# Substitutions in a nanobody against an Actinophytocola DUF3558 protein

The surface this nanobody covers is built mostly from β-strands and their connecting loops, with hydrophobic side chains set among polar and charged ones. It belongs to a DUF3558 domain-containing protein from Actinophytocola. All structures and outcomes here are computed, and none has been checked by experiment.

Target sequence: MTAAVLGVATLGALVACDSATEGQPKPTETGSQSSETSSEPTTSESEEPEYSLARLCELLSSDEAEELGGSAEGEKGNSLRDGHAICTWENETSLMVGFQEGVTTANVDTGPSITNTPTEIDGLPAVQSLNTDTVVSCDVLVDLPSGRLVHATAGVLSAGEGKYDPCEVANQMANLIIPRVKDQ

Starting nanobody (VHH): QVQLVETGGGLVQPGGSLRLSCTASGFTFSDYQMNWVRQAPGKGLEWLSLITADGSKTSYADSVKGRFTISRDNAKNTLYLQMNSLQPDDTAVYFCARGLPPITVPQAQYFDHWGQGTQVTVSS

This is the structural model for those sequences.
């Protein structure tokens, strides 16, 4: 499995955030004003959920990340090509969480250094995928009801050698994260 | 913080050679797979090569296989790309990138840090 697929990083092209702007007179949705018709549910949708796949670095608290051997603060990853963001917590372990659309645990890779074990996280179909190539890591892949695939990945860095089991860590991550995003 | 600094770019005639270096700091270099990527004018990123954390395995894109050689010196925190038989189509900004463990569905390489790049220009 040597195919490296770049997340096409048009990272230097952040100018896209300068385009359009301004002030666009948004046709205020209240300007067409159909949102004022009858039911009040349309006016009370301002609350953000405590956890969200849009805020990956909030899916573990600092204490939780540190108990798993990661850093207290999460760091956002740079893969932005198709909405595949990640968050990492790195110290003695390298913890990573992200999600994808259009794939499921049925698409899990195989190979001589990969051991896949069907499992469940919070009642959802999951696969534990241990990779023993040069850096040992374990990936817990979980199929959400929405059709999204969440991955919780743990690697053991040199500072954590001998202290952690990467699959135990990845499973603990998934057991914390999945209940928080299960219906997303 | 994590820093990656590429050097060694420049102007070269077709058929020539260059050696790029990438000096890493702010992290344990020997824990990470490392990559070279490039971006030609007006094009997206093109992955070129990777080398595993211990240097035991390498992989190359078909476009550079046989001409480019990736290597690393973990004692010096430095990644290298030896580029031979350069052609005008190799003109690009070259970046080194720190790899994250690939996920197993589908294989996707995530980069969390990359350098400012070094310009390579191949012109007759």
């Amino acid at each position: 499995m040597t195919a490296a697929v770049l997340g096409v990083a048009t990272l230097g092209a952040l100018v896209a955030c300068d385009s359009a702007t301004e002030g666009q007179p948004k046709p205020t949705e209240t300007g067409s004003q159909s949102s004022e018709t009858s039911s009040e549910p349309t006016t009370s949708e301002s609350e953000e959920p405590e956890y969200s796949l849009a805020r990956l670095c909030e899916l573990l608290s600092s204490d939780e990340a540190e108990e798993l051997g990661g850093s207290a603060e999460g760091e956002k990853g740079n893969s932005l090509r198709d909405g595949h963001a990640i968050c990492t917590w790195e110290n003695e372990t390298s913890l990573m969480v992200g999600f994808q659309e259009g794939v499921t645990t049925a698409n899990v890779d195989t190979g001589p250094s990969i051991t896949n074990t069907p499992t469940e996280i919070d009642g959802l179909p999951a696969v534990q995928s241990l990779n023993t190539d040069t850096v040992v890591s374990c990936d817990v892949l979980v199929d959400l009801p929405s059709g999204r695939l969440v991955h919780a990945t743990a690697g053991v860095l040199s500072a954590g050698e001998g202290k952690y089991d990467p699959c135990e860590v990845a499973n603990q991550m998934a057991n914390l994260i999945i209940p928080r995003v299960k219906d997303q | 913080q994590v820093q990656l600094v590429e050097t060694g770019g420049g102007l070269v005639q077709p058929g020539g050679s260059l050696r790029l270096s990438c000096t890493a700091s702010g992290f344990t270099f020997s824990d990470y797979q490392m990559n070279w990527v490039r971006q030609a004018p007006g094009k997206g990123l093109e992955w070129l090569s990777l080398i595993t954390a211990d240097g035991s395995k390498t992989s190359y894109a078909d476009s550079v296989k046989g001409r480019f050689t990736i290597s690393r010196d973990n004692a010096k925190n430095t990644l290298y790309l030896q580029m031979n038989s350069l052609q005008p189509d190799d003109t690009a900004v070259y970046f080194c990138a720190r790899g994250l463990p690939p996920i197993t569905v589908p294989q996707a390489q995530y980069f969390d840090h990359w350098g400012q790049g070094t310009q390579v220009t191949v012109s007759s």

Residues are numbered sequentially along each chain, not by an antibody scheme. Each step makes one substitution in the baseline, the best design so far.

## Step 1

Problem: What happens on changing binder Arg98 to Tyr, at the start of CDR3?

Solution: Predicted affinity is far lower, so Arg98 stays. In the starting design it forms a salt bridge with target Glu90, whereas the variant has no reliable binding pose. Either the lost charge or the bulky ring could be responsible.

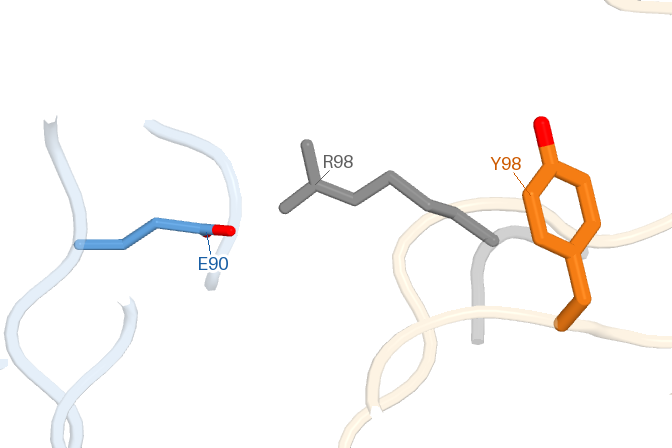
Arg98 to Tyr beside target Glu90, with the old side chain gray, the new one orange and target residues blue. These views use one predicted model apiece and draw its polar contacts as dashes; the text goes by what most predictions agree on, which may be fewer bonds.

## Step 2

Problem: How does the binder fare with Gln109 to Leu in CDR3?

Solution: It comes out about level in the prediction, and the baseline stands. The residue's backbone hydrogen bond moves from target Gly7 to Leu80, and binder Trp114 trades target Leu11 for Leu80. A backbone bond needs no particular side chain, which may explain the tolerance.

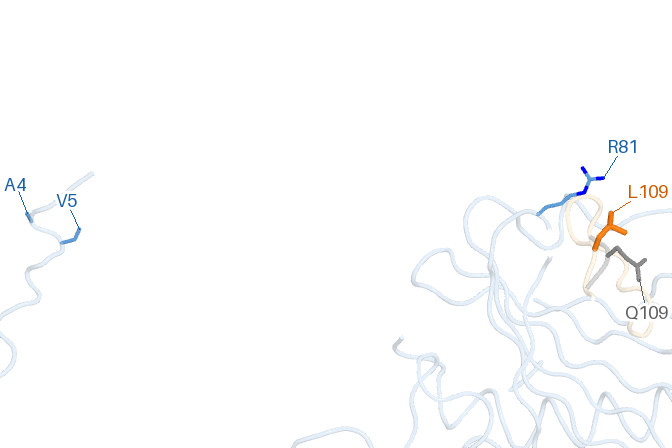
Gln109 to Leu, with target Ala4, Val5 and Arg81.

## Step 3

Problem: What is the effect of Ile103 to Lys in the binder's CDR3?

Solution: Predicted affinity decreases sharply, and Ile103 is kept. Isoleucine rests against target Asp139 and His151, while the lysine variant cannot be placed with confidence. Although a nearby aspartate might seem to invite a positive charge, this spot appears to prefer nonpolar packing.

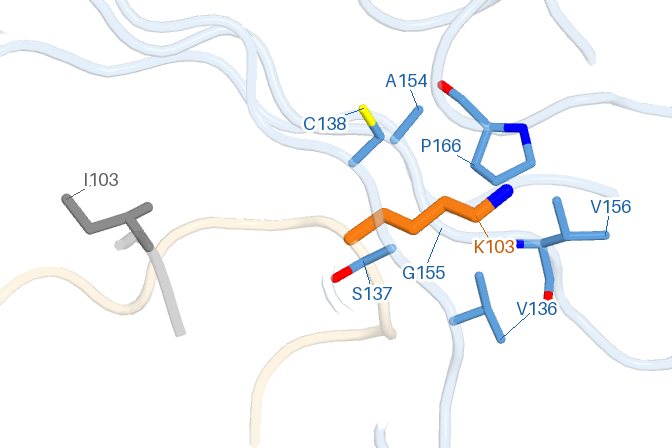
Ile103 to Lys, overlaid on the baseline pose, with target residues including Ser137, Cys138 and Ala154.

## Step 4

Problem: Does Pro106 to Leu, midway along the binder's CDR3, change the prediction?

Solution: Predicted affinity is essentially unchanged, so proline remains. It only grazes target Gln100 and Asp109. Leucine reaches target Val103, but the pose shifts and binder Trp114 leaves target Leu11, so gain and loss may cancel.

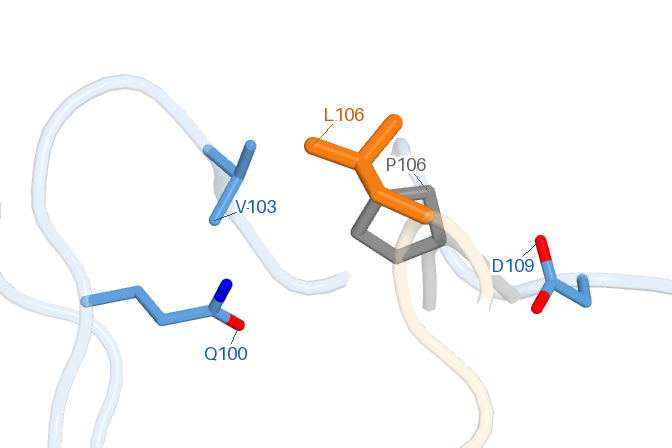
Pro106 to Leu among target Gln100, Val103 and Asp109.

## Step 5

Problem: Where does Phe111 to Ile, late in CDR3, leave the binder?

Solution: It comes out ahead in the prediction and becomes the baseline. Phenylalanine lies against target Leu6. In a shifted pose, isoleucine contacts target Leu80 and makes a backbone hydrogen bond with target Asn78. Binder Trp47, in the framework, also gains Leu80, while binder Trp114 loses target Leu11. A β-branched residue favors an extended backbone, which plausibly suits pairing with this target strand.

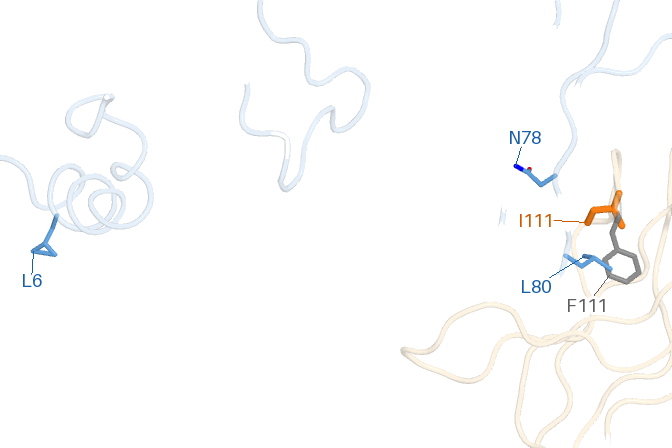
Phe111 to Ile, with target Leu6, Asn78 and Leu80.

## Step 6

Problem: With Ile111 in place, what follows from Thr104 to Lys in the binder's CDR3?

Solution: By the model, the variant is much less likely to bind, and it is dropped. Threonine hydrogen-bonds to target Ser129 and Asp139, while its backbone bonds to target Asp109 and Asp139. No dependable pose emerges with lysine, which is probably too long to replace a small hydroxyl-bearing side chain in this network.

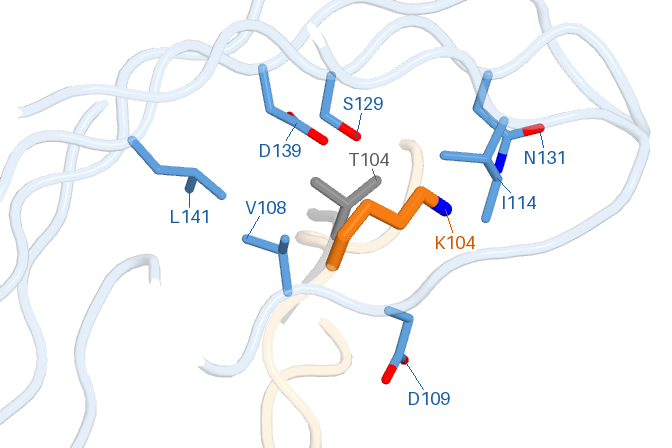
Thr104 to Lys, with target residues including Asp109, Ser129 and Asp139.

## Step 7

Problem: How does Val105 to Tyr, the next position in the binder's CDR3, compare with the baseline?

Solution: It falls far behind in the prediction, so Val105 stays. Valine sits against target Val103 and Leu149, both hydrophobic. The tyrosine variant's placement is uncertain, perhaps because this patch has no room for a large ring with a polar tip.

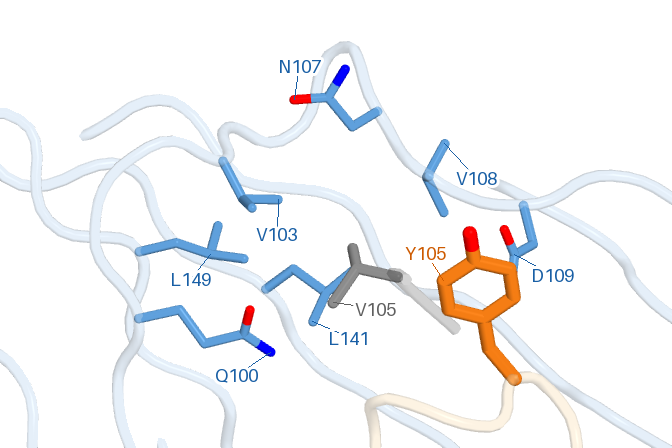
Val105 to Tyr, overlaid on the baseline pose, with target residues including Val103, Leu141 and Leu149.

## Step 8

Problem: What does Thr104 to Gln do in the binder's CDR3?

Solution: Predicted affinity decreases, and threonine is retained. Glutamine preserves both backbone hydrogen bonds and touches target Ser129 and Asn131, but the side-chain bonds to target Ser129 and Asp139 disappear. New contacts, from binder Leu100 to target Ile86 and binder Gln107 to target Arg81, do not compensate. Together with the lysine result, this suggests that the short reach of threonine's hydroxyl matters.

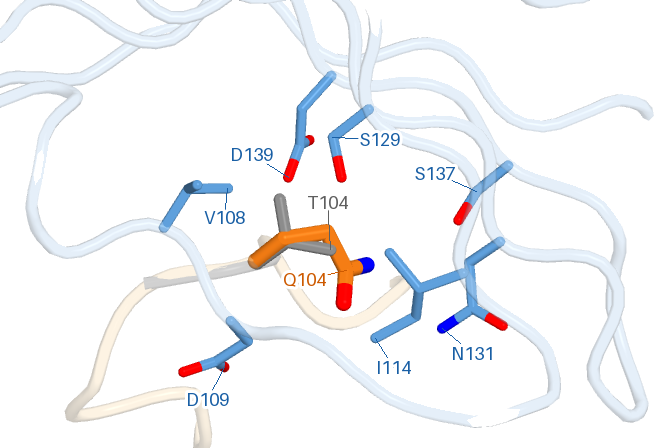
Thr104 to Gln, with target residues including Ser129, Asn131 and Asp139.

## Step 9

Problem: What is the result of Ile103 to Asn in the binder's CDR3?

Solution: Predicted affinity is much lower, leaving the baseline as it is. Isoleucine's fit against target Asp139 and His151 gives way to an unreliable pose. Asparagine is neutral and similar in size, so lost hydrophobic packing is a plausible cause that also fits the lysine variant.

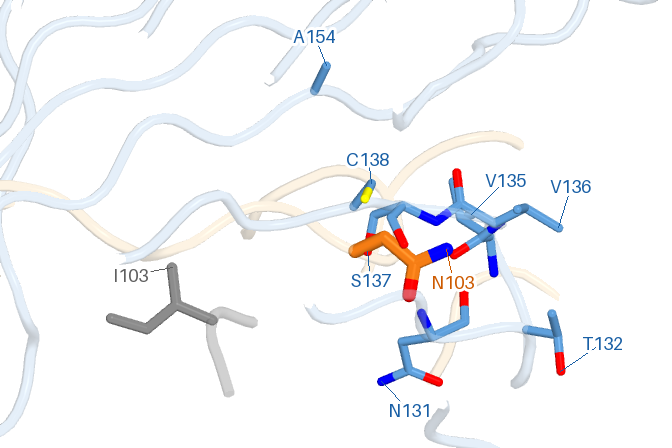
Ile103 to Asn, overlaid on the baseline pose, with target residues including Asn131, Ser137 and Ala154.

## Step 10

Problem: How does the binder respond to Tyr110 to His in CDR3?

Solution: It is far less likely to bind, by the model, so Tyr110 is kept. Tyrosine touches target Asn78, Ser79, Ile86, Met96 and His151 and hydrogen-bonds to target Gln100. The histidine variant has no convincing pose. Its smaller, more polar ring probably cannot span the same surface.

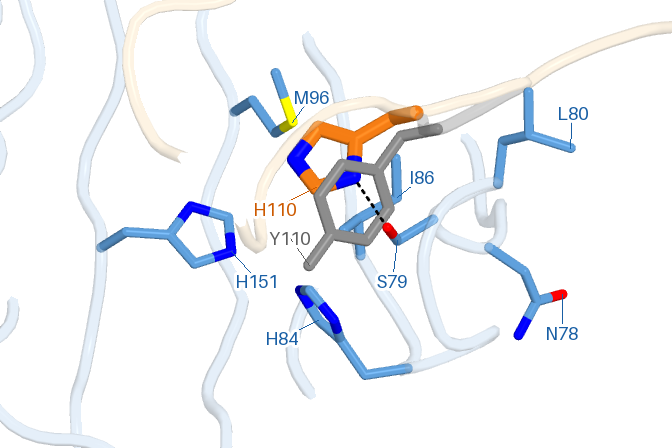
Tyr110 to His, with target residues including Ile86, Met96 and His151.

## Step 11

Problem: What comes of Ala108 to Glu in the binder's CDR3?

Solution: Predicted affinity increases greatly, and Glu108 joins Ile111 in the baseline. Alanine has no lasting contact with the target. Glutamate lies along target Arg81, forms a salt bridge with it and hydrogen-bonds to target Ser79. Binder Asp112 also gains contact with target Thr88. The likely benefit is a side chain with the length and charge to reach these polar partners.

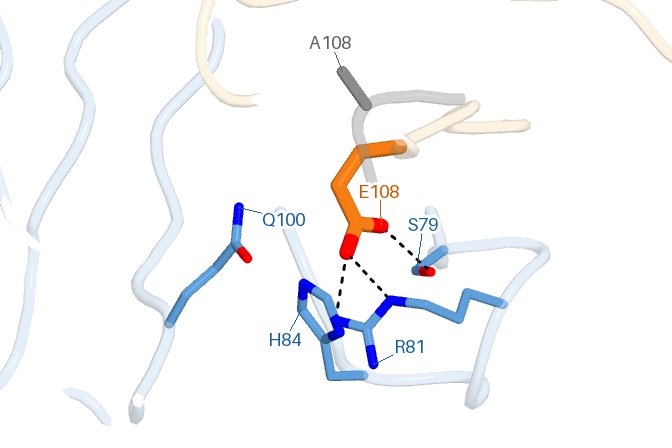
Ala108 to Glu, with target Ser79, Arg81, His84 and Gln100.

## Step 12

Problem: In the binder's CDR2, what is the effect of Ser56 to Tyr?

Solution: The two designs are about even in the prediction, and serine stays. It only brushes target Thr134, and tyrosine finds no steady partner. The position seems too peripheral for extra bulk to count.

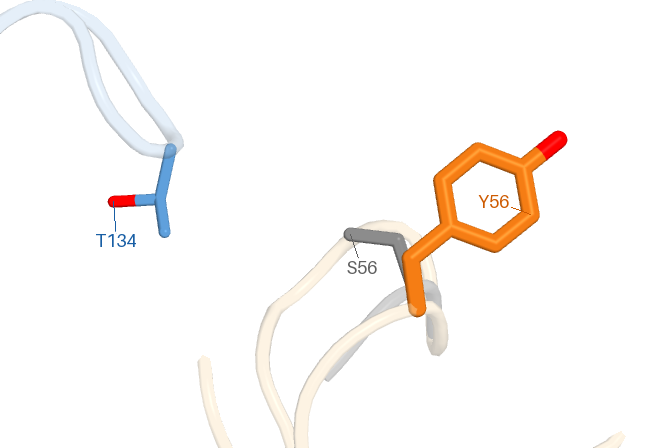
Ser56 to Tyr, with target Thr134.

## Step 13

Problem: In the binder's CDR1, how does Tyr32 to Leu fare?

Solution: The variant ends up far behind in the prediction and is set aside. Tyrosine both presses on target Glu90 and hydrogen-bonds to it, whereas leucine only skims target Glu90 and Leu157. The pose shifts, and binder Thr52, Asp112 and Trp114 lose target Thr134, Thr88 and Leu80, respectively. A salt bridge from binder Arg98 to target Glu90 and a hydrogen bond from binder Tyr110 to target His151 appear, but do not offset this. Tyr32 may help set the whole nanobody's orientation.

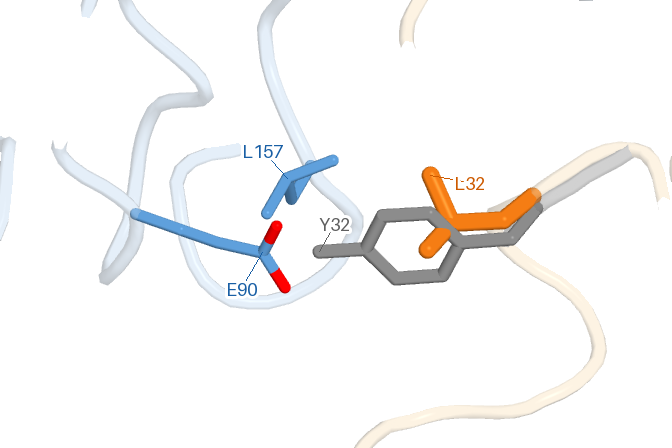
Tyr32 to Leu, with the old binder overlaid on the new pose beside target Glu90 and Leu157.

## Step 14

Problem: What happens with Ile111 to Arg in the binder's CDR3?

Solution: Predicted affinity decreases steeply, so Ile111 remains. Isoleucine pairs its backbone with target Asn78 and leans on target Leu80, while the arginine variant cannot be positioned reliably. A long, charged side chain is presumably a poor neighbor for that leucine.

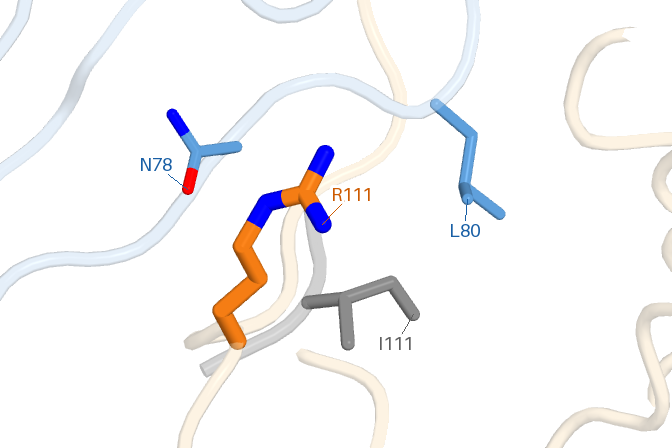
Ile111 to Arg, overlaid on the baseline pose, with target Asn78 and Leu80.

## Step 15

Problem: How does Gln107 to Gly in CDR3 affect the binder?

Solution: Predicted affinity is higher, and Gly107 enters the baseline. Glutamine has no stable target contact, and glycine scarcely reaches target Arg81. Binder Thr104 gains target Ile114, while binder Val105 loses target Val103 and Leu149. These contacts do not clearly explain the gain, though glycine's backbone freedom might ease the loop's turn.

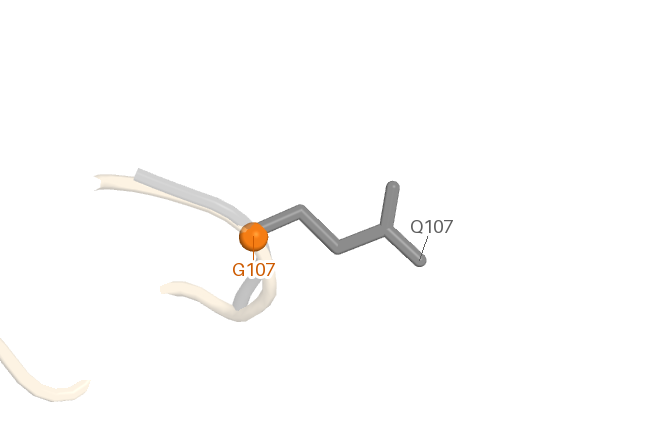
Close-up of Gln107 to Gly in the binder.

## Step 16

Problem: With Gly107, Glu108 and Ile111 in the binder's CDR3, what does Gln109 to Leu do?

Solution: Predicted affinity holds about steady, and glutamine is kept. Both residues rest on target Leu80 and make the same backbone hydrogen bond with it, although the pose shifts and binder Leu100 loses target Glu90. As in step 2, the backbone seems to matter more than the choice between these side chains.

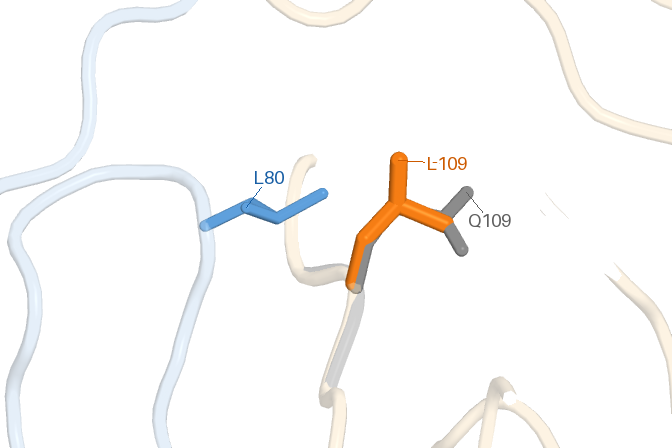
Gln109 to Leu beside target Leu80.

## The resulting design

The best design carries Phe111 to Ile, Ala108 to Glu and Gln107 to Gly. Its predicted affinity is far higher than that of the start, and its interface is modelled with confidence.

Final sequence: QVQLVETGGGLVQPGGSLRLSCTASGFTFSDYQMNWVRQAPGKGLEWLSLITADGSKTSYADSVKGRFTISRDNAKNTLYLQMNSLQPDDTAVYFCARGLPPITVPGEQYIDHWGQGTQVTVSS

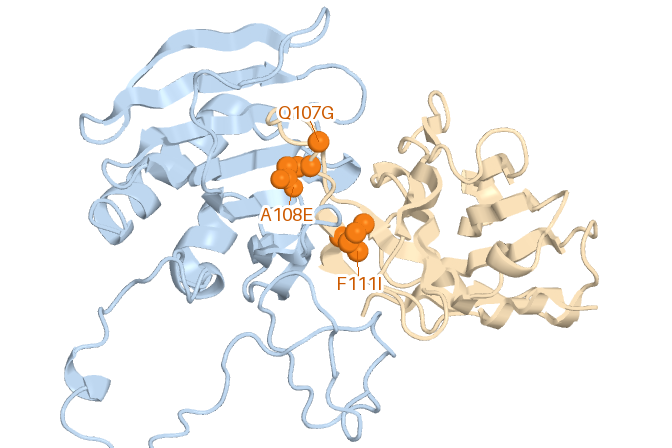
The whole final complex, with the target pale blue, the binder pale orange and side chains that differ from the start as orange spheres.

## What this target wants from a binder

The predictions favor an interface carried mainly by two stretches of CDR3. In the first, compact side chains do best: nonpolar Ile103 against target Asp139 and His151, Thr104 with its hydroxyl bonded to target Ser129 and Asp139, and small, hydrophobic Val105 against target Leu141.

In the second, the model favors an acid at binder position 108 for target Arg81 and Ser79, tyrosine at 110 across target Ile86, Met96 and His151, and a branched hydrophobic residue at 111 against target Leu80. Backbone hydrogen bonds from binder positions 109 and 111 tie this stretch to target Leu80 and Asn78. Elsewhere in the binder, the predictions favor glycine at 107, arginine over tyrosine at 98, and a tyrosine at 32 that hydrogen-bonds to target Glu90.

The substitutions to avoid, by the model, are polar or charged residues at binder position 103, long side chains at 104, a bulky ring at 105, a smaller ring at 110, a positive charge at 111 and leucine at 32. Those tried at 56, 106 and 109 make little predicted difference.